# A nanobody on the strand face of a TfoX N-terminal domain-containing protein

## The surface covered by the binder

The target was a TfoX N-terminal domain-containing protein from Acidobacteriota, and the chain used may be a single domain of it. The binder, a nanobody, covered a face built mostly from β-strands, with loops along its border. This face was mixed in character: aromatic and aliphatic side chains formed a greasy centre, while basic residues lay among and beside them. A binder therefore had to offer both hydrophobic side chains and well-placed polar or acidic ones.

The effects described here, structures and outcomes alike, are what a structure prediction model leads one to expect; none was measured, and real binding may differ. Residues are numbered sequentially along each chain, not by an antibody scheme.

Target sequence: MKQKRSSPPKLPATSEQMKAWSAALAGEAGGWPQIKTRGFFGFTALYRNDRIFALLPRTRGMETANSLAFKLESAAASVRRRLEKDARIGSTQMQNARWFTFELSSDGDLHDALGWLSMAYEAAGKTTKSS

Starting nanobody: QVQLQESGGGLVQAGGSLRLSCAKSGRTYGILADGWFRQAPGKEREFVAAISWFGGSTNYADSVKGRFTILRDKGMNTAYLQMNSLEPEDTAVYYCAAYGEKSLDLDVPDFWGQGTQVTVSS

In silico complex, binder last:
Amino acid sequence: MKQKRSSPPKLPATSEQMKAWSAALAGEAGGWPQIKTRGFFGFTALYRNDRIFALLPRTRGMETANSLAFKLESAAASVRRRLEKDARIGSTQMQNARWFTFELSSDGDLHDALGWLSMAYEAAGKTTKSS
Amino acid sequence: QVQLQESGGGLVQAGGSLRLSCAKSGRTYGILADGWFRQAPGKEREFVAAISWFGGSTNYADSVKGRFTILRDKGMNTAYLQMNSLEPEDTAVYYCAAYGEKSLDLDVPDFWGQGTQVTVSS
């Protein structure tokens, strides 16, 4: 269900379905080595050691109610092509575009969402000392 | 590193409105949210409002809900605090703040501005 409102302040909320998807994804990622989680602005933030790599809606949504965010600091050309061709992938409003969003529409999107989270997790391990 | 500069402070009558701005310059990569804090004379600095760069998710202190609105421009170079229905108790130095990727606490932003005075007269 889309949560577009005409009221002056826009206070996005996440859907009940996205809460369930976020919990499922966090549960799967929780088994990965060196995972830590923390709340951040109504999201669950996932860290590998001290490096954040994902934000999953918990009580607040992103630009849509059903999007998660993940971080890829650099990407090979093949990965860039995948990011560009997937209509579910968007860029955040971040200036350096290291963060991407993935919008889920059905349970079938969970596998691909987890794949992007796994890629972000791997990337976080490669740059443990760059601040 | 990032530098934060507030503007828009001043003297305003009770019931009035004021809009603060926080311009960011320098390195802004890695910043995930903007915030505003304030410190009244003789009091501790307190959280006022914050806005995430992901979909504009916001948090407000209870004392300002419904009266203050935090905003940011689409380029994410400037955050704003729109303050309506101002009361003398809102008199304080207002600080803009920024939260980086390592910030784990809404009360502990990573970067601070120098502050701008807001005075609300009766």
């Amino acid at each position: 269900m889309k949560q577009k409102r005409s009221s002056p302040p826009k206070l996005p909320a996440t859907s009940e379905q996205m809460k369930a998807w976020s919990a499922a994804l966090a549960g799967e990622a929780g088994g990965w080595p060196q995972i830590k989680t923390r709340g951040f602005f109504g999201f669950t933030a996932l860290y590998r050691n001290d490096r954040i790599f994902a934000l999953l809606p918990r009580t607040r949504g992103m630009e849509t109610a059903n999007s998660l965010a993940f971080k890829l600091e650099s990407a090979a050309a093949s990965v860039r092509r995948r990011l560009e061709k997937d209509a579910r992938i968007g860029s955040t409003q971040m200036q350096n575009a290291r963060w991407f969003t993935f919008e889920l529409s059905s349970d079938g999107d969970l596998h691909d969402a987890l794949g992007w989270l796994s890629m972000a997790y791997e990337a976080a391990g490669k740059t443990t000392k760059s601040s | 590193q990032v530098q934060l500069q507030e503007s828009g402070g001043g003297l305003v009558q009770a019931g009035g409105s004021l809009r603060l701005s926080c311009a960011k310059s320098g390195r802004t990569y890695g910043i995930l949210a903007d915030g505003w804090f304030r410190q009244a004379p003789g009091k501790e600095r307190e959280f006022v409002a914050a806005i995430s760069w992901f979909g504009g998710s916001t948090n407000y202190a209870d004392s300002v809900k419904g009266r203050f609105t935090i905003l940011r421009d689409k380029g994410m170079n400037t955050a704003y605090l729109q303050m309506n229905s101002l009361e003398p108790e809102d008199t304080a130095v207002y600080y803009c703040a920024a939260y980086g990727e390592k910030s784990l606490d809404l009360d502990v932003p990573d970067f601070w501005g120098q502050g701008t005075q807001v005075t609300v007269s009766s």

In the starting design, the first loop (CDR1) placed Leu32 against Phe40 and Trp99 of the target. The second loop (CDR2) set Ala50 and Ser52 on target Phe41, and Phe54 among Leu55, Ala69, Met94 and Trp99. In the third loop (CDR3), Glu101 faced the target's Lys71 and Arg98, and Leu104 rested on its Tyr47. Each candidate below was compared with the parent, meaning the best design up to that point; the starting design was the first parent.

## The third loop and the middle of the second

For the Glu101 to Trp variant, the predicted binding affinity declined. In the parent, binder Glu101 formed salt bridges with target Lys71 and Arg98, hydrogen-bonded to Trp99 and packed against Ile52. The candidate's pose was too uncertain for new contacts to be read. A likely reason is that tryptophan has no negative charge with which to answer the two basic residues. The parent was kept.

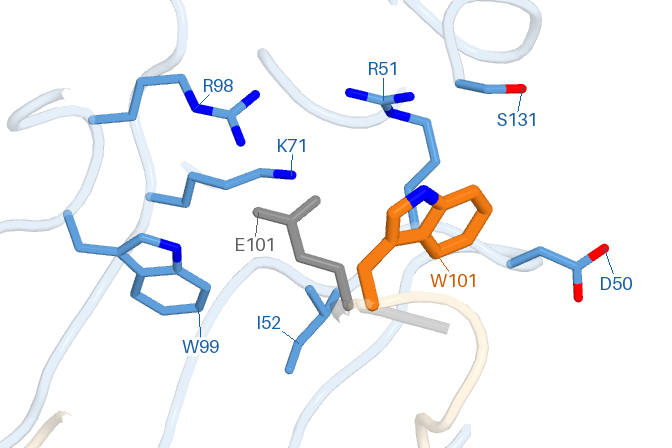
Glu101 to Trp laid onto the earlier design's pose, with the old side chain in gray, the new one in orange and target residues including Ile52, Lys71, Arg98 and Trp99 in blue. Only one of the repeated predictions is pictured each time, with dashes for its possible hydrogen bonds; a bond that most other predictions lack is treated as absent in the text.

Introducing Ser52 to Tyr together with Leu104 to Ala into the binder was predicted to lower its affinity for the target. Ser52 had touched target Phe41, and Leu104 had covered target Tyr47. No reliable arrangement emerged for either replacement. Alanine offers less hydrophobic surface to Tyr47, which may have contributed, but the pair was not separated and neither mutation can be held responsible. The parent stayed in place.

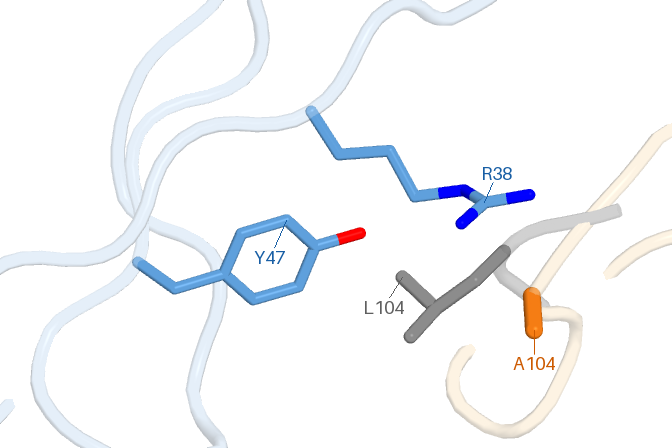
Leu104 to Ala laid onto the earlier design's pose, with target residues Arg38 and Tyr47.

## The first loop and its neighbours

Following Leu32 to Lys and Ser57 to Thr, modelled binding to the target was reduced. Leu32 had sat against target Phe40 and Trp99, while the Ser57 side chain had hydrogen-bonded to the backbone of target Phe41. Neither new contact set could be trusted. A charged lysine probably suits an aromatic pocket less well than leucine does, although the threonine was present too and its share is unknown. The parent was retained.

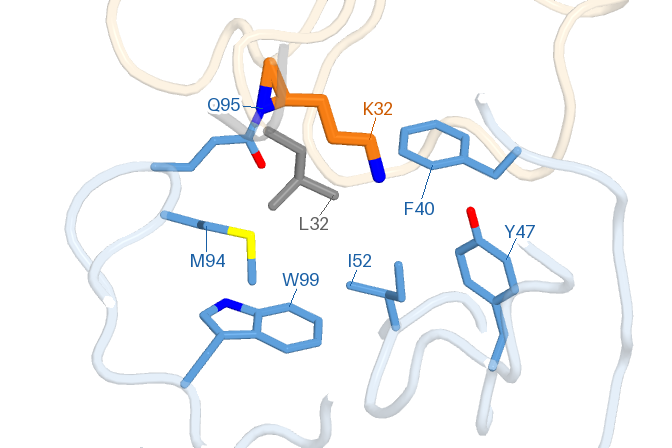
Leu32 to Lys, with target residues including Phe40, Ile52, Met94 and Trp99.

For the variant with Gly30 to Gln and Asp105 to Gln, the predicted binding affinity held steady. Gly30 had made only slight contact with target Asn96 and Arg98, and Gln30 made none that lasted. Asp105 had been free of the target, whereas Gln105 came lightly against target Arg38. Elsewhere, binder Lys74 gained packing on target Gln93. These marginal exchanges fit an unchanged prediction, and the parent was not replaced.

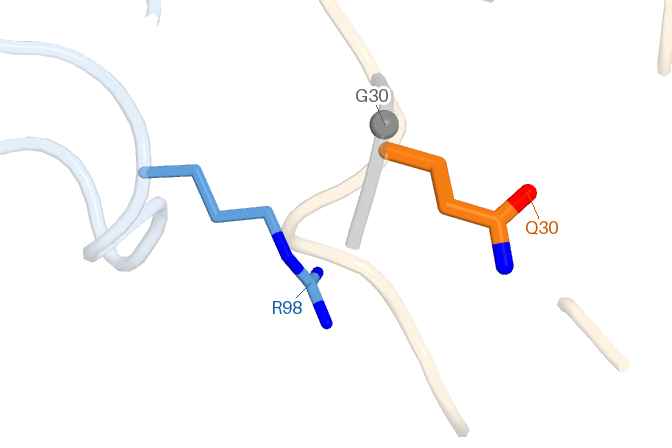
Gly30 to Gln, with target residue Arg98.

Introducing Gly56 to Trp into the binder was predicted to lower its affinity for the target. Gly56 had no steady contact with the target, so no existing interaction was at stake. The placement of Trp56 could not be determined with confidence. The sheer size of the new side chain, where there had been none, may have been hard to accommodate beside the target. The parent remained.

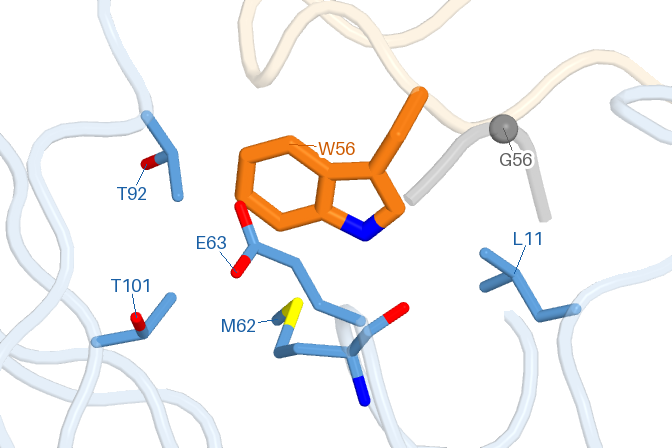
Gly56 to Trp, with target residues including Leu11, Met62, Glu63 and Thr92.

Following Thr28 to Leu and Leu104 to Met, computed binding to the target was essentially unaltered. Thr28 had hydrogen-bonded to target Gln95, and Leu28 kept only a glancing contact there. Met104, in turn, packed on target Arg38 and Phe40 as well as Tyr47, while Glu101 of the binder lost its hydrogen bond to Trp99. The hydrophobic gains at 104 may have offset the polar losses. The two mutations were not carried forward.

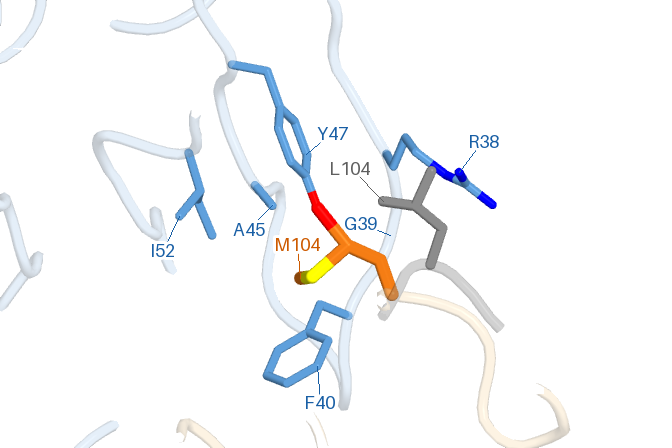
Leu104 to Met, with target residues including Arg38, Phe40, Tyr47 and Ile52.

For the variant with Thr28 to Ile and Leu32 to Ile, the predicted binding affinity declined. The parent's Thr28 hydrogen bond to target Gln95 and Leu32 packing on Phe40 and Trp99 were the contacts at risk, and their replacements had no dependable pose. Isoleucine is as hydrophobic as leucine but differently shaped, so its fit at 32 may have been poorer; the companion mutation leaves this open. The parent was unchanged.

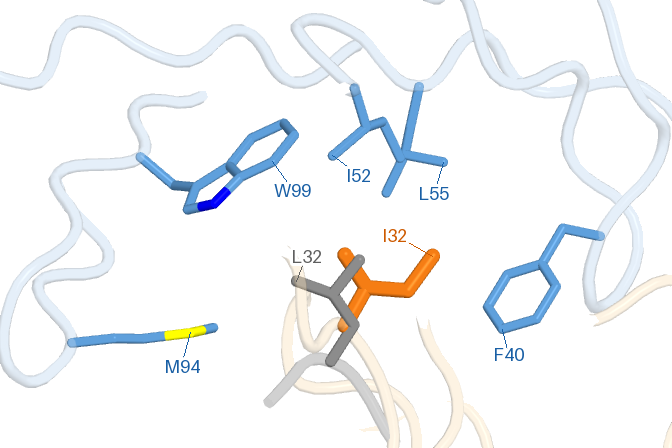
Leu32 to Ile, with target residues including Phe40, Ile52, Met94 and Trp99.

## The second loop over the phenylalanines

Introducing Ser52 to Glu into the binder was predicted to lower its affinity for the target. Ser52, small and uncharged, had rested on target Phe41. The new contacts of Glu52 were unclear, but a negative charge placed near the target's phenylalanines, with no basic partner evident, is a plausible cause. The parent was kept.

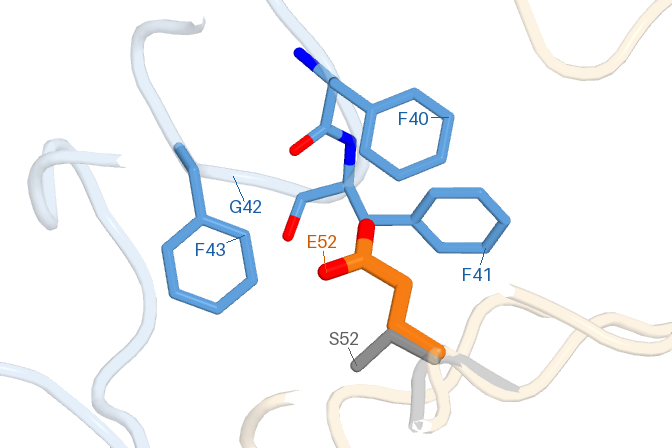
Ser52 to Glu laid onto the earlier design's pose, with target residues Phe40, Phe41, Gly42 and Phe43.

Following Tyr29 to Phe and Gly55 to Ala, modelled binding to the target was reduced. Tyr29 had packed on target Asn96, and Gly55 had lain close to Pro12 and Met62 with little real contact. Neither replacement could be placed reliably. The old contacts were modest and do not explain the decline, nor can it be assigned to one of the two mutations. The parent stood.

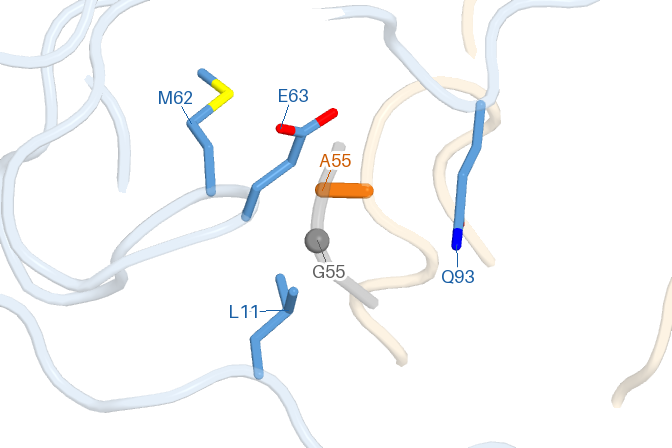
Gly55 to Ala, with target residues Leu11, Met62, Glu63 and Gln93.

For the Ser57 to Gln variant, the predicted binding affinity held steady. The serine's hydrogen bond to the backbone of target Phe41 gave way to packing of Gln57 on Phe41 and Arg60. The longer side chain probably exchanged one modest interaction for another of similar worth. The parent was not replaced.

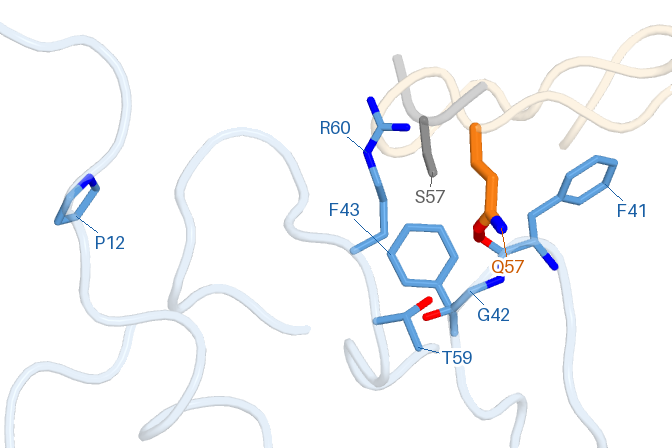
Ser57 to Gln, with target residues including Phe41, Phe43 and Arg60.

Introducing Ser52 to Asn into the binder was predicted to keep its affinity for the target much the same. Where Ser52 had packed on target Phe41, Asn52 lightly met both Phe41 and Phe43, and the Glu101 hydrogen bond to target Trp99 disappeared. Asparagine is polar but uncharged, which may be why it was tolerated beside the phenylalanines without adding anything. The parent remained.

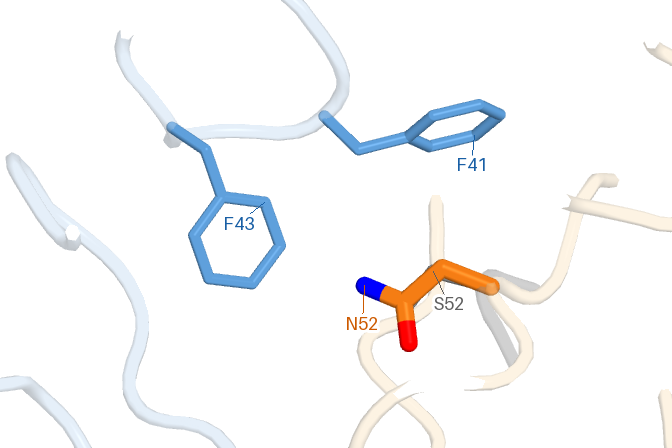
Ser52 to Asn, with target residues Phe41 and Phe43.

Following Ser52 to Leu and Phe54 to Ile, predicted binding to the target was enhanced. Leu52 packed on target Phe40, Phe41 and Phe43, where serine had reached Phe41 alone. Ile54 left Leu55 and Ala69 but kept Met94 and Trp99 and added Thr92. Leu32 of the binder gained packing on target Ile52, while Glu101 lost its hydrogen bond to Trp99. The broader hydrophobic cover from Leu52 is a reasonable explanation, though the contribution of Ile54 was not isolated. Both mutations were carried forward in the new parent.

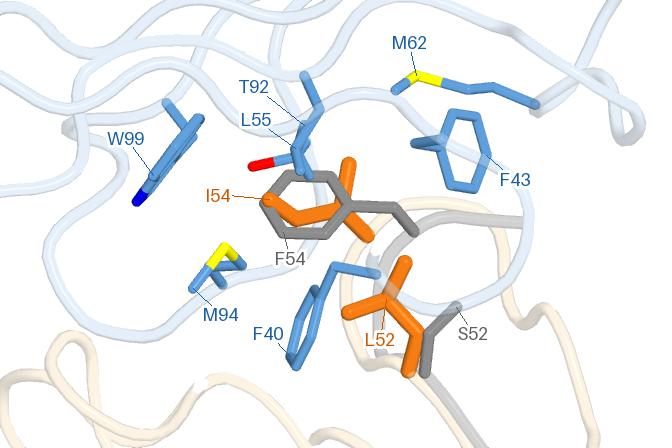
Ser52 to Leu and Phe54 to Ile, with target residues including Phe40, Phe43, Met94 and Trp99.

## The outer positions of the loops

For the Ser103 to Arg variant, the predicted binding affinity improved. The backbone of residue 103 switched its hydrogen bond from target Tyr47 to target Arg38, and the backbone of binder Glu101 took up one with Tyr47. Leu32 lost its packing on Ile52. No contact was recorded for the arginine side chain itself, so the contacts do not clearly explain the gain. Arg103 joined Leu52 and Ile54 in the parent.

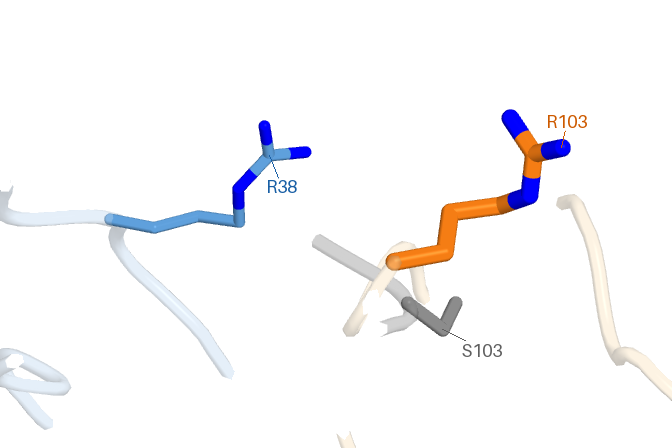
Ser103 to Arg, with target residue Arg38.

Introducing Tyr29 to Leu and Ala33 to Pro into the binder was predicted to lower its affinity for the target by a large margin. In this parent Tyr29 had no lasting contact with the target, and Ala33 only brushed Phe40 and Phe41. The new side chains could not be positioned with confidence. Such slight contacts do not account for so large a loss, and the two mutations cannot be told apart. The parent was retained.

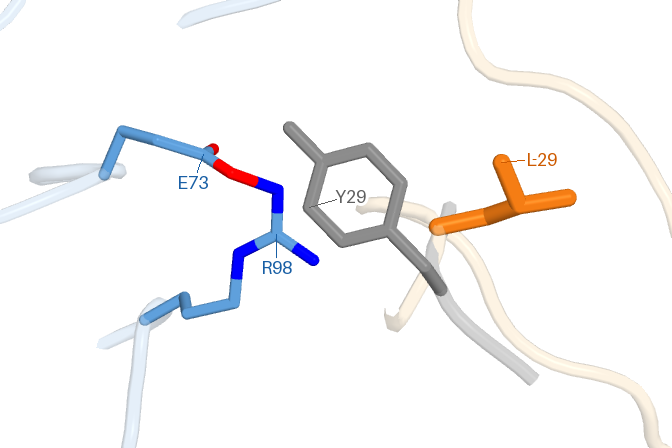
Tyr29 to Leu, with target residues Glu73 and Arg98.

Following Ser57 to Thr, computed binding to the target was enhanced. Ser57 had packed on target Phe43 only. Thr57 packed on Phe41, Phe43 and Arg60, and its side chain hydrogen-bonded to the backbone of target Gly61. Threonine's additional methyl group, combined with a retained hydroxyl, probably suits this partly greasy, partly polar spot. Thr57 was added to the parent.

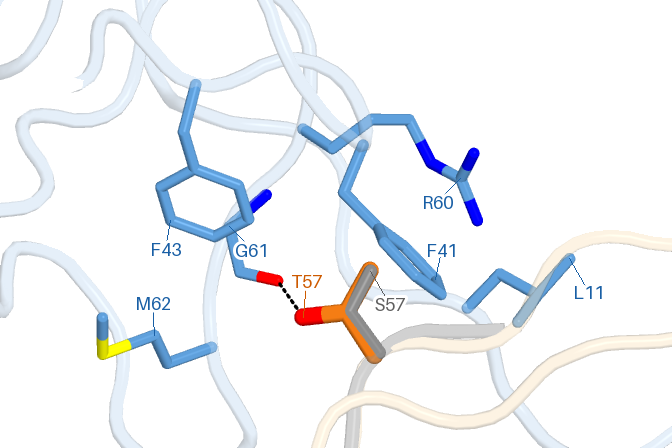
Ser57 to Thr, with target residues including Phe41, Phe43, Arg60 and Gly61.

For the variant with Tyr29 to Asp and Asp34 to Thr, the predicted binding affinity improved. Tyr29 of this parent had packed on and hydrogen-bonded to target Glu73. Asp29 instead packed on target Arg98, formed a salt bridge with it and made a backbone hydrogen bond to it. Residue 34 had no steady contact before or after, while Ile54 gained packing on target Thr101. The pairing of opposite charges at Arg98 is the likeliest reason, although Thr34 was never tested apart. Both mutations were adopted.

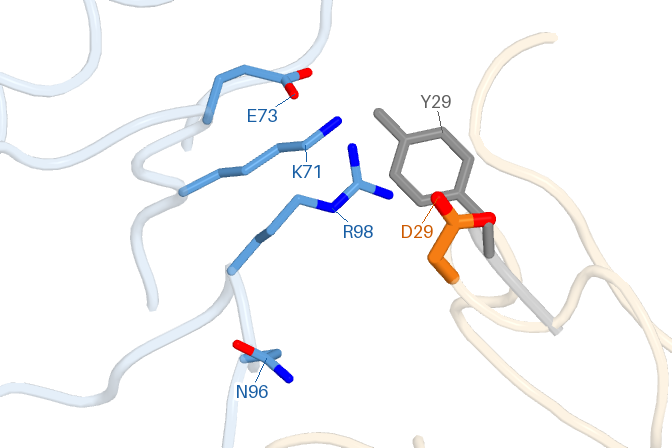
Tyr29 to Asp, with target residues Lys71, Glu73, Asn96 and Arg98.

## What this surface wants from a binder

The design holding Asp29, Thr34, Leu52, Ile54, Thr57 and Arg103 was the overall best, with a predicted affinity far above that of the starting nanobody.

Best design: QVQLQESGGGLVQAGGSLRLSCAKSGRTDGILATGWFRQAPGKEREFVAAILWIGGTTNYADSVKGRFTILRDKGMNTAYLQMNSLEPEDTAVYYCAAYGEKRLDLDVPDFWGQGTQVTVSS

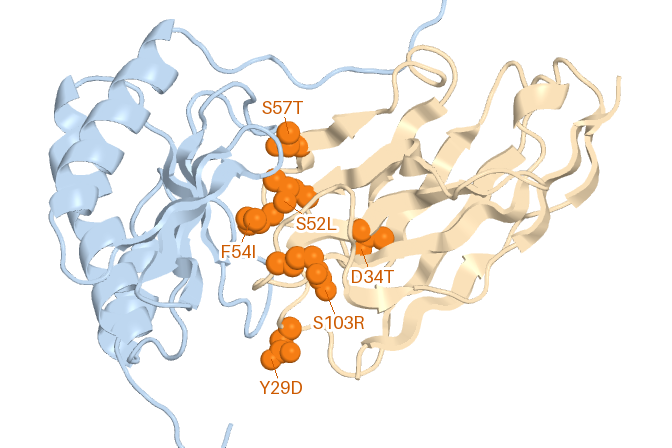
The whole final complex, with the target in pale blue, the binder in pale orange and the side chains that differ from the start as orange spheres.

The predictions favor a hydrophobic centre in the second loop. At 52, leucine covered the target's Phe40, Phe41 and Phe43, and it rose together with Ile54; asparagine was merely tolerated and glutamate was unfavorable. Tyrosine also fared poorly there, but alongside Ala104. Position 54 suits a hydrophobic side chain facing Trp99. At 57, threonine combined packing with a hydrogen bond and helped when introduced alone; its earlier decline came in the company of Lys32.

Around this centre, the predictions favor acidic side chains opposite the target's basic residues. Glu101 kept its salt bridge with Lys71 in the best design, and its replacement by tryptophan was costly. Asp29 paired with Arg98, with the reservation that Thr34 arrived with it. Leucine is the safest choice at 32, since lysine and isoleucine both accompanied declines, though never alone. At 104, leucine or methionine appears suitable, whereas alanine is doubtful. Arg103 was favorable for reasons the contacts leave unclear.

The predictions advise against a negative charge over the phenylalanines and a bulky side chain at Gly56. Changes at Gly55 and Ala33 also call for caution, although each was tried only alongside a mutation at 29.